Q: The target is steroid delta-isomerase from Spongiibacteraceae.

Target sequence: MNLLELFEVSKNPKIAAVERYIKALSAHDIATIDDLFADDATIEDPVGSELIIGKAAILRFYEVGFSSGISARLDGAVRLAANHAVFPFVVELNPGNGEVRMEIIDQFSFNDENKVVAMKAFWSEANMSTP

Starting binder: MKKYDKDIKDLSAFLLAFLALRGLNQDGFSDEEIEAAYQKIKAKAETAKSKSEFIDFLVDLLKELLN

The two are predicted to dock like this:
Amino acid sequence: MNLLELFEVSKNPKIAAVERYIKALSAHDIATIDDLFADDATIEDPVGSELIIGKAAILRFYEVGFSSGISARLDGAVRLAANHAVFPFVVELNPGNGEVRMEIIDQFSFNDENKVVAMKAFWSEANMSTP
Amino acid sequence: MKKYDKDIKDLSAFLLAFLALRGLNQDGFSDEEIEAAYQKIKAKAETAKSKSEFIDFLVDLLKELLN
Repeated sequence: MNLLELFEVSKNPKIAAVERYIKALSAHDIATIDDLFADDATIEDPVGSELIIGKAAILRFYEVGFSSGISARLDGAVRLAANHAVFPFVVELNPGNGEVRMEIIDQFSFNDENKVVAMKAFWSEANMSTP
Repeated sequence: MKKYDKDIKDLSAFLLAFLALRGLNQDGFSDEEIEAAYQKIKAKAETAKSKSEFIDFLVDLLKELLN
């Protein structure tokens, strides 16, 4: 295998999407969130709560989250199965000085265009630290 | 930093309210202003017909107060 073949073996698009998502959370990058989600996508955050349906509502959801100055980082490897990615990550308010630290697992479901059509976020009060 | 009451029983709504109020605090709003915002948010959490309606309210509130 030559170097050109190695460079043509790109990262799995679902892993790349997750990495773009995590970076977008820390950068407060609404445009990247807009690009990652399908128009008819849903968010269940946390799992058990009312769905947020459609990209317009999803973007407003992240607008609220970004107003607080959140940051995020992966907390382990992205797991892939079928059309899903499941990944652990940490969200913090004011990196290094945050009042809120959340340990979350997300599940992304993708369509054939590798857009997120459904997101489920697994967390509860047991996964939060508060002052 | 203003402590937030668990009167908002829905976990998702509580977190969204907390994040919105943290945004105001970081922008230098007084404790009195944050308390007033909290009472509005708490009242809306009780009356909103959907999660999307509550989120829309928070976005509008933040835009009004931060601009």

A: All structures and outcomes here are computed by a structural model, so they are likely but have not been verified by measurement.

Q: Binder Arg22, in helix 1, forms a salt bridge with target Glu99. Does R22V weaken the interaction?

A: No, the predicted interaction is essentially unaffected, and the starting design stays the parent, the best so far. Val22 rests against target Ser68 and Leu93, perhaps offsetting the lost salt bridge.

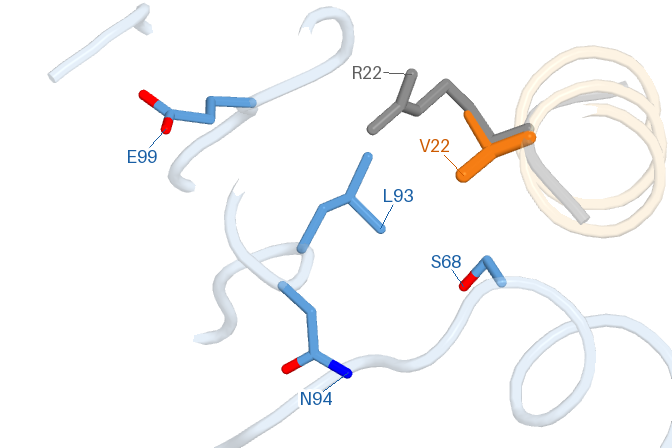
R22V, with the old side chain gray, the new one orange, and target Ser68, Leu93 and Glu99 blue. Dashes in these pictures mark polar contacts in a single prediction; the text counts only contacts that most of the models share.

Q: Binder Ile55, in helix 3, nestles against target Ile52, Arg60 and Phe61. Would the I55M candidate outcompete the parent?

A: No, it is predicted to lose. No reliable binding position emerges; flexible methionine may fill this spot less well than compact, branched isoleucine.

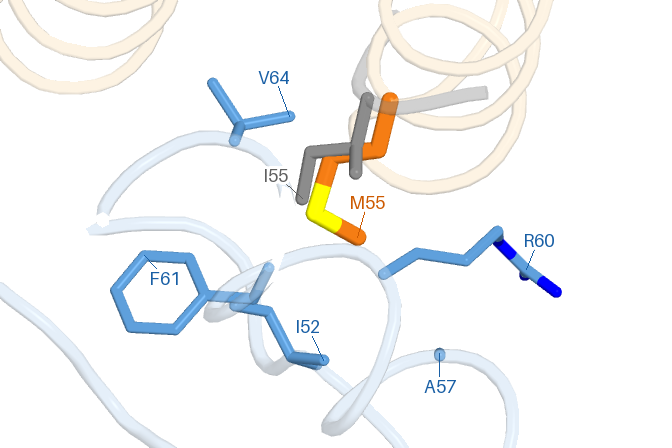
I55M beside target Ile52, Arg60 and Phe61.

Q: Binder Leu19, in helix 1, contacts target Ser68 and Leu93. Is L19G favourable for binding?

A: No, it is predicted to be unfavourable, and the binder's placement becomes uncertain. Glycine removes the contacting side chain and may also loosen the helix.

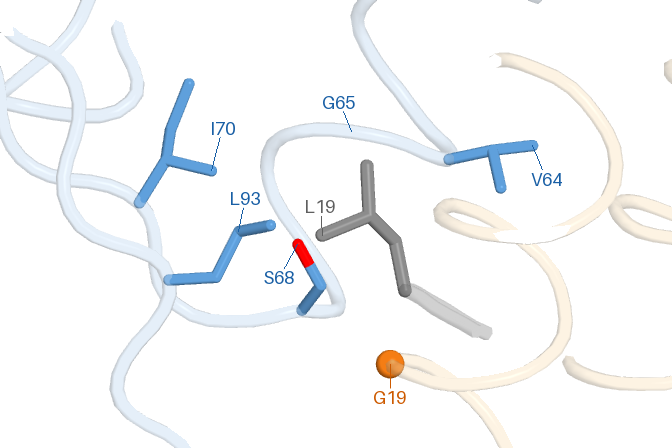
L19G near target Val64, Ser68 and Leu93.

Q: Next door, binder Phe18 lies against target Leu93 and Val100. Does F18M weaken the interaction?

A: No, modelled binding is about the same, and the parent stays. Met18 makes no lasting target contact, so the contacts don't explain this tolerance.

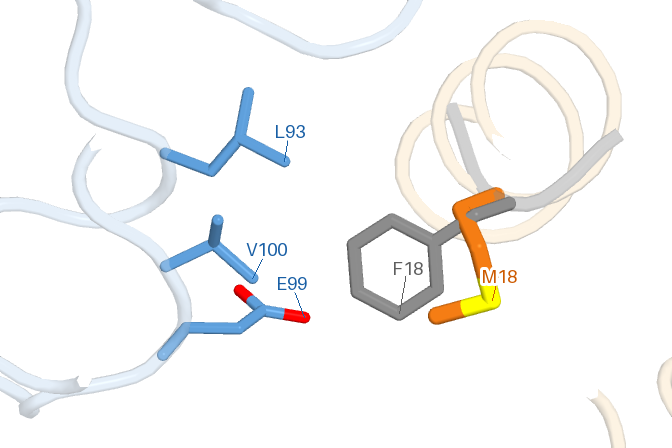
F18M beside target Leu93 and Val100.

Q: Binder Leu15, in helix 1, touches target Met102 and Trp123. Would L15M outcompete the parent?

A: Yes, it is expected to, and it becomes the parent. Met15 keeps both partners and adds target Met128. Its longer reach across this nonpolar patch probably outweighs losses elsewhere: binder Ser12's hydrogen bond to target Asp45, and binder Val59's contact with target Glu63.

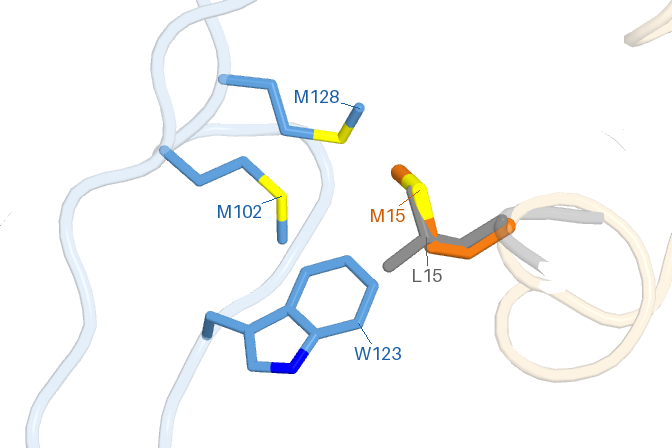
L15M with target Met102, Trp123 and Met128.

Q: Binder Gly23, in helix 1, grazes target Ser67 and Ser68. Is G23I a favourable mutation?

A: No, it is predicted to be strongly unfavourable, with no dependable docked arrangement. There is probably too little room for isoleucine.

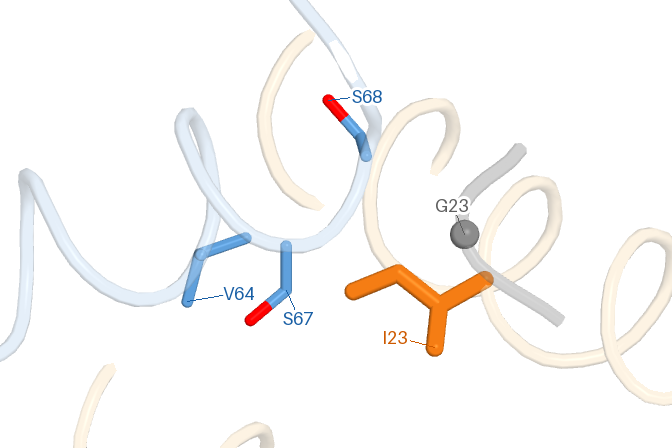
G23I near target Ser67 and Ser68.

Q: Binder Lys51, in helix 3, hydrogen-bonds with target Asp45, Ser49 and Glu50 and leans on target Ile52. Does K51E weaken the interaction?

A: Yes, predicted binding is far weaker, and the binder cannot be placed reliably. Glutamate's side chain cannot donate lysine's hydrogen bonds, and this acidic loop probably repels it.

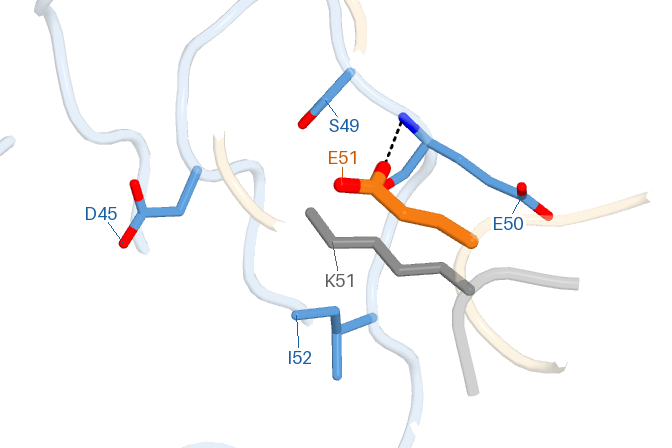
K51E with target Asp45, Ser49, Glu50 and Ile52.

Q: Binder Ile55 still meets target Ile52, Arg60 and Phe61. Would I55Y outcompete the parent?

A: No, it is expected to lose badly. No trustworthy complex emerges, and the ring may be too bulky. Together with I55M, this suggests that shape matters here as well as hydrophobicity.

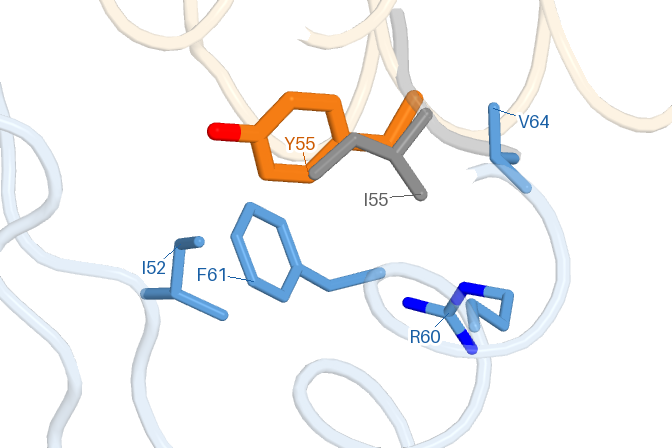
I55Y beside target Ile52, Arg60 and Phe61.

Q: Binder Lys3, in the opening loop, has no lasting target contact. Binder Arg22 touches target Ser68, Asn94 and Glu99, while binder Ser52, in helix 3, skims target Ile52 and Ala57. Are K3Y, R22V and S52T favourable together?

A: Yes, the prediction is highly favourable, and all three carry forward. Tyr3 lies against target Val100, Met128, Ser129 and Thr130, hydrogen-bonding to Ser129's backbone. Val22 meets target Ser68, Leu93 and Pro95, while Thr52 only brushes target Ala57. Binder Phe18 and Asn25 also engage that proline, though binder Leu19 loses target Leu93. The broader coverage may explain the gain, but no single mutation can be credited.

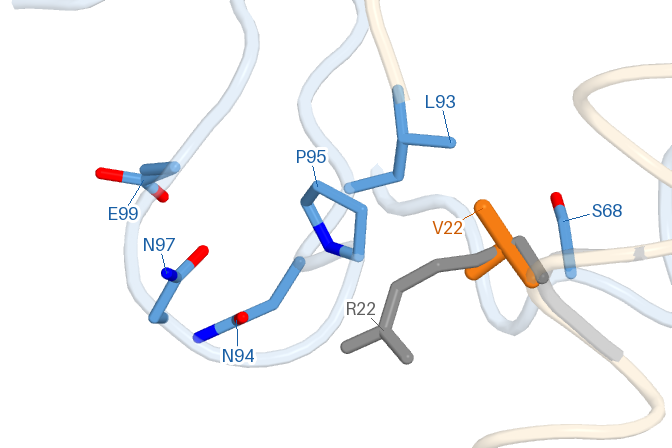
R22V with target Ser68, Leu93, Pro95 and Glu99.

Q: Binder Tyr3 holds that patch around target Met128, and binder Asp56, in helix 3, forms a salt bridge with target Arg60. Do Y3H and D56Q weaken the interaction?

A: Yes, greatly in the prediction, leaving the new contacts uncertain. Histidine offers a smaller ring and glutamine lacks the negative charge; either or both could be responsible.

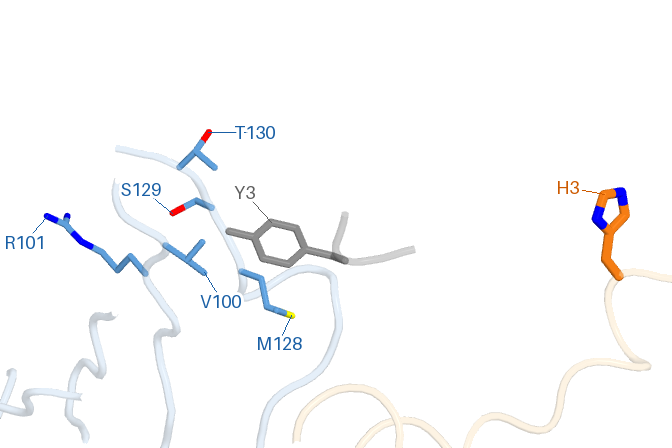
Y3H laid onto the parent's pose, near target Val100, Met128, Ser129 and Thr130.

Q: Binder Leu16, in helix 1, contacts target Phe61 and Val64, and binder Asp60, in helix 3, pairs with target Arg60. Would L16F with D60E outcompete the parent?

A: No, it is predicted to fall far behind. Phe16 keeps the same partners, but Glu60 loses the salt bridge. That loss, or crowding by the ring, may be the cause.

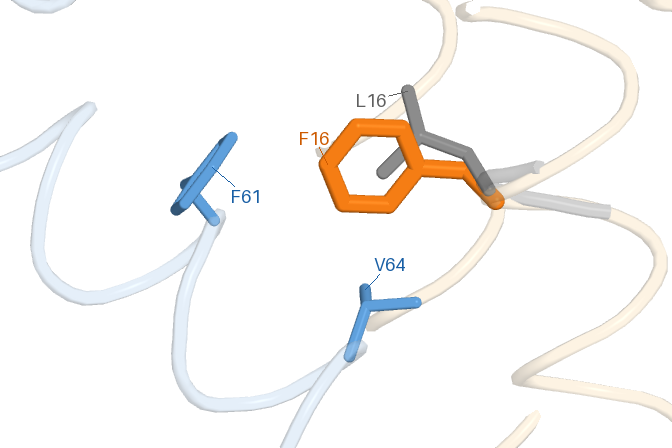
L16F beside target Phe61 and Val64.

Q: Binder Gln26, in helix 1, hydrogen-bonds to target Ser68's backbone, and binder Leu62, in helix 3, scarcely reaches target Ser67. Are Q26R and L62R favourable?

A: Yes, predicted binding improves greatly, making this the parent. Arg26 hydrogen-bonds to target Ser67's backbone and lies along target Ser68 and Gly69. Arg62 settles against target Ser67, while binder Leu16 loses target Val64. Long side chains with polar tips plausibly suit this end of a target helix, though their contributions aren't separated.

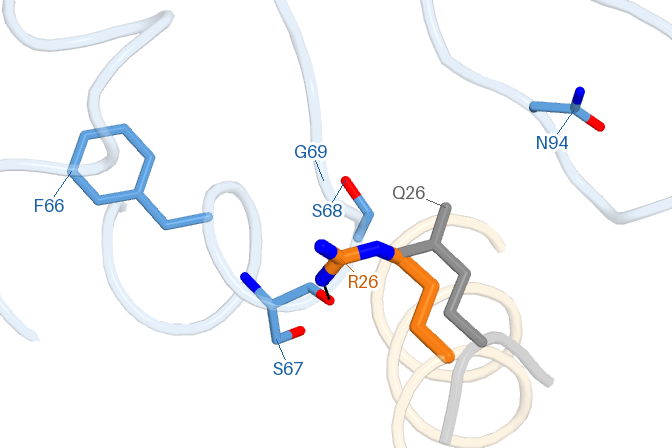
Q26R with target Ser67, Ser68 and Gly69.

Q: Binder Ser12, in helix 1, lightly touches target Asp45, Pro46 and Ser49. Does S12Y weaken the interaction?

A: Yes, the modelled interaction weakens. Tyr12 rests on target Ser49, but may be too large to sit comfortably beside this loop.

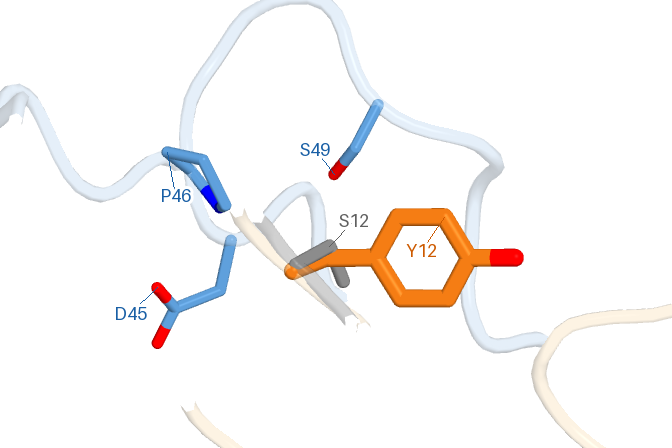
S12Y near target Asp45, Pro46 and Ser49.

Q: Along binder helix 1, Leu11 contacts target Pro46, Trp123 and Ser124, Leu16 meets target Phe61, and Leu19 meets target Ser68. Would a candidate with L11M, L16S and L19A outcompete the parent?

A: No, it is expected to lose. Met11 touches target Trp123, Glu125 and Met128, Ser16 only grazes target Phe61 and Val64, and Ala19 contacts that valine. Binder Phe18 and Val22 lose target Pro95. Shrinking two leucines may cost more than the new contacts repay.

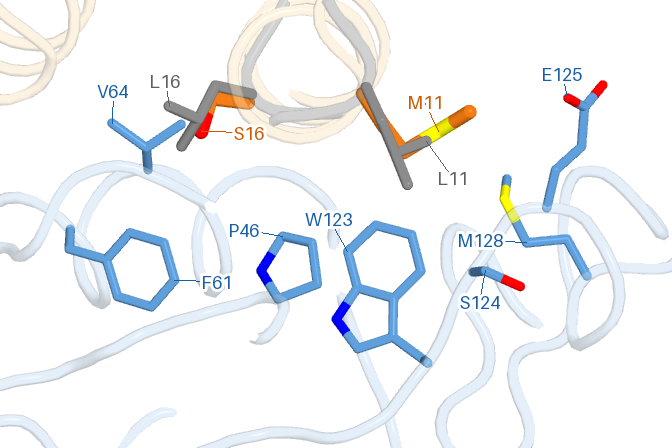
L11M and L16S with target Pro46, Phe61, Trp123 and Met128.

Q: Binder Met1, in the opening loop, touches target Pro95. Binder Leu19 meets target Ser68, and binder Ile55 meets target Ile52, Arg60 and Phe61. Are M1T, L19R and I55Q favourable?

A: No, they are predicted to be very unfavourable. Thr1 has no steady partner, and Arg19 lies against target Gly65 and Ser68. Gln55 hydrogen-bonds to target Ala57's backbone but keeps only Phe61 of its old partners. Burying polar groups in place of nonpolar ones is a likely cost.

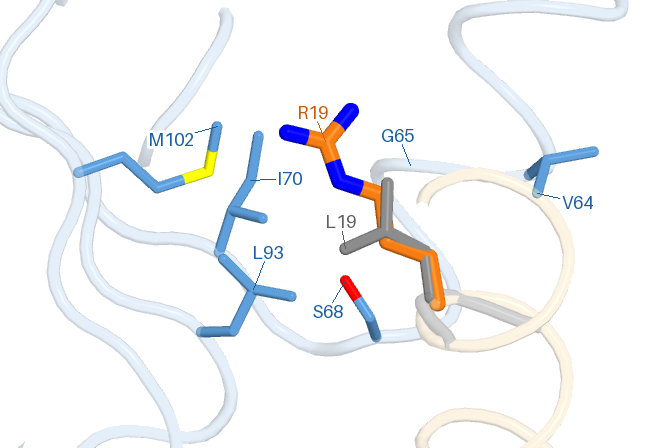
L19R near target Gly65, Ser68 and Leu93.

Q: Binder Tyr3 by now only brushes target Pro95. Binder Leu11 contacts target Pro46, Trp123 and Ser124, and binder Arg62 contacts target Ser67. Do Y3L, L11I and R62L weaken the interaction?

A: Yes, computed binding is much weaker. Leu3 has no stable contact, Ile11 retains only target Trp123, and Leu62 just skims target Val64 and Ser67. Thinner contact at several sites probably adds up.

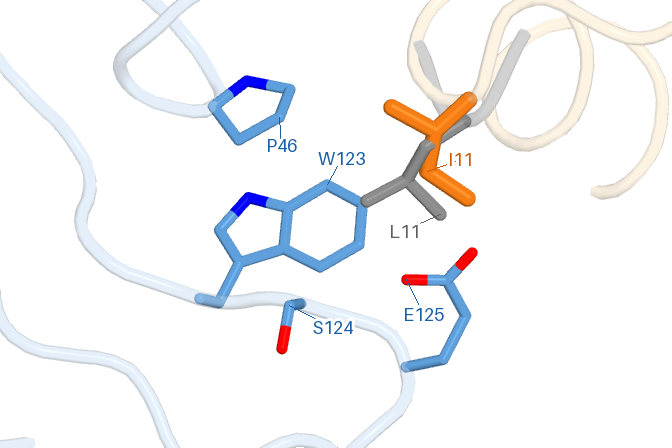
L11I with target Pro46, Trp123 and Ser124.

Q: Binder Phe14, in helix 1, has no consistent target contact. Would F14R outcompete the parent?

A: Yes, it is predicted to, and it becomes the parent. Arg14 forms a salt bridge with target Glu125, which also gains a hydrogen bond from binder Tyr4. Binder Met1 gains target Val100 and Met128, though binder Leu11 loses target Ser124 and binder Phe18 loses target Val100. The charge pairing is the likeliest benefit.

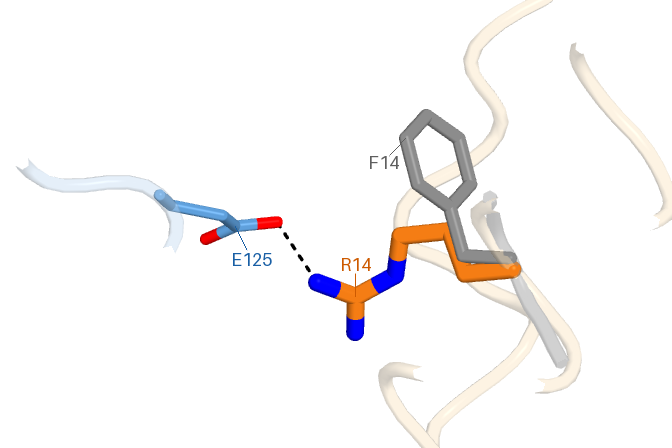
F14R beside target Glu125.

Q: Binder Met1 now touches target Val100, Met128 and Thr130, and binder Met15 touches target Met102, Trp123 and Met128. Binder Ala20, in helix 1, grazes target Val64 and Ser67. Are M1K, M15F and A20V favourable?

A: No, the prediction is unfavourable. Lys1 keeps only target Met128, while Phe15 and Val20 retain the old partners. Reduced contact at the binder's tip, or extra bulk in the helix, could explain it.

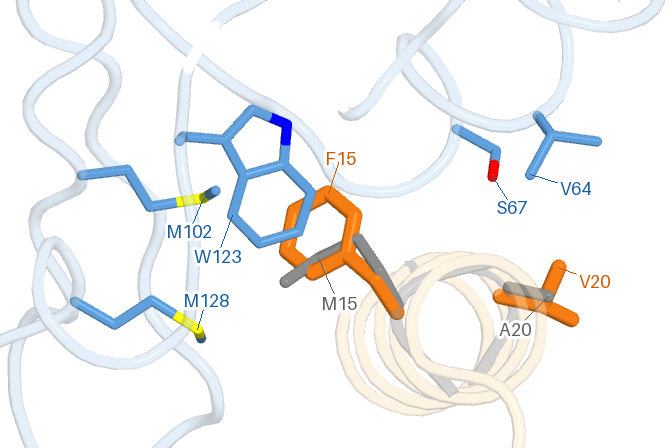
M15F and A20V with target Val64, Ser67, Met102, Trp123 and Met128.

Q: Binder Leu16 meets target Phe61, binder Phe18 meets target Leu93 and Pro95, and binder Arg26 engages target Ser67 through Gly69. Do L16F, F18L and R26L weaken the interaction?

A: Yes, predicted binding weakens sharply. Phe16 still touches target Phe61, but Leu18 and Leu26 make no lasting contact. Losing arginine's hydrogen bond may matter, although L16F appears in another much poorer candidate and is never tested alone.

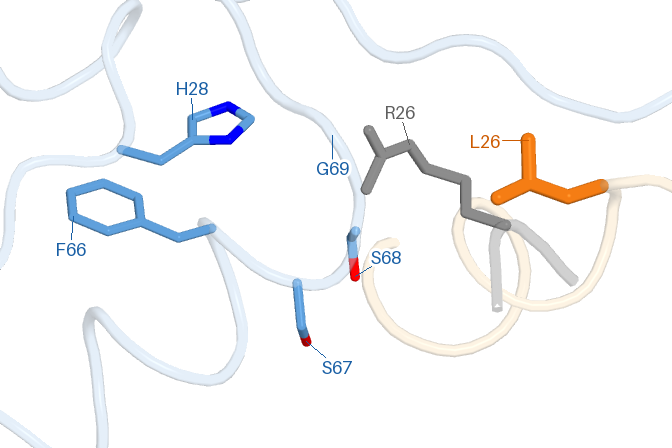
R26L near target Ser67, Ser68 and Gly69.

Q: Which candidate is best overall?

A: The one carrying K3Y, F14R, L15M, R22V, Q26R, S52T and L62R. It is predicted to bind far better than the start, with a confidently modelled interface.

Final binder: MKYYDKDIKDLSARMLAFLALVGLNRDGFSDEEIEAAYQKIKAKAETAKSKTEFIDFLVDLRKELLN

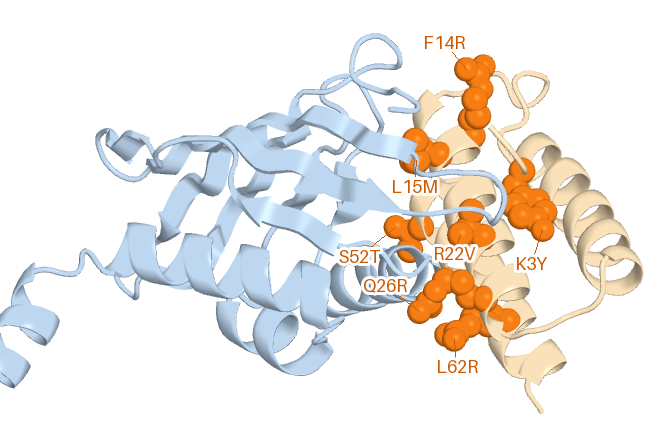
The final complex, with the target pale blue, the binder pale orange and side chains that differ from the start as orange spheres.

Q: What does this target want from a binder?

A: Along binder helix 1, the predictions favour a nonpolar face: Leu11 and Met15 around target Trp123, Leu16 against target Phe61, Leu19 against target Ser68, and Phe18 and Val22 by target Leu93 and Pro95. Positions 18 and 22 show some tolerance. In the opening loop, the favoured candidates have Met1 and Tyr3, though their contacts shift.

In binder helix 3, they favour branched Ile55 against target Ile52 and Phe61, positive Lys51 at the acidic loop, and aspartate near target Arg60. Around the edges they favour arginine, at binder position 14 for target Glu125 and, as a pair, at 26 and 62 near target Ser67.

They disfavour bulk at binder positions 12 and 23, glycine at 19, a negative charge at 51, and methionine or tyrosine at 55. Phenylalanine at 16 and polar replacements at 16, 19 or 55 also look risky, though that evidence comes only from combined mutations.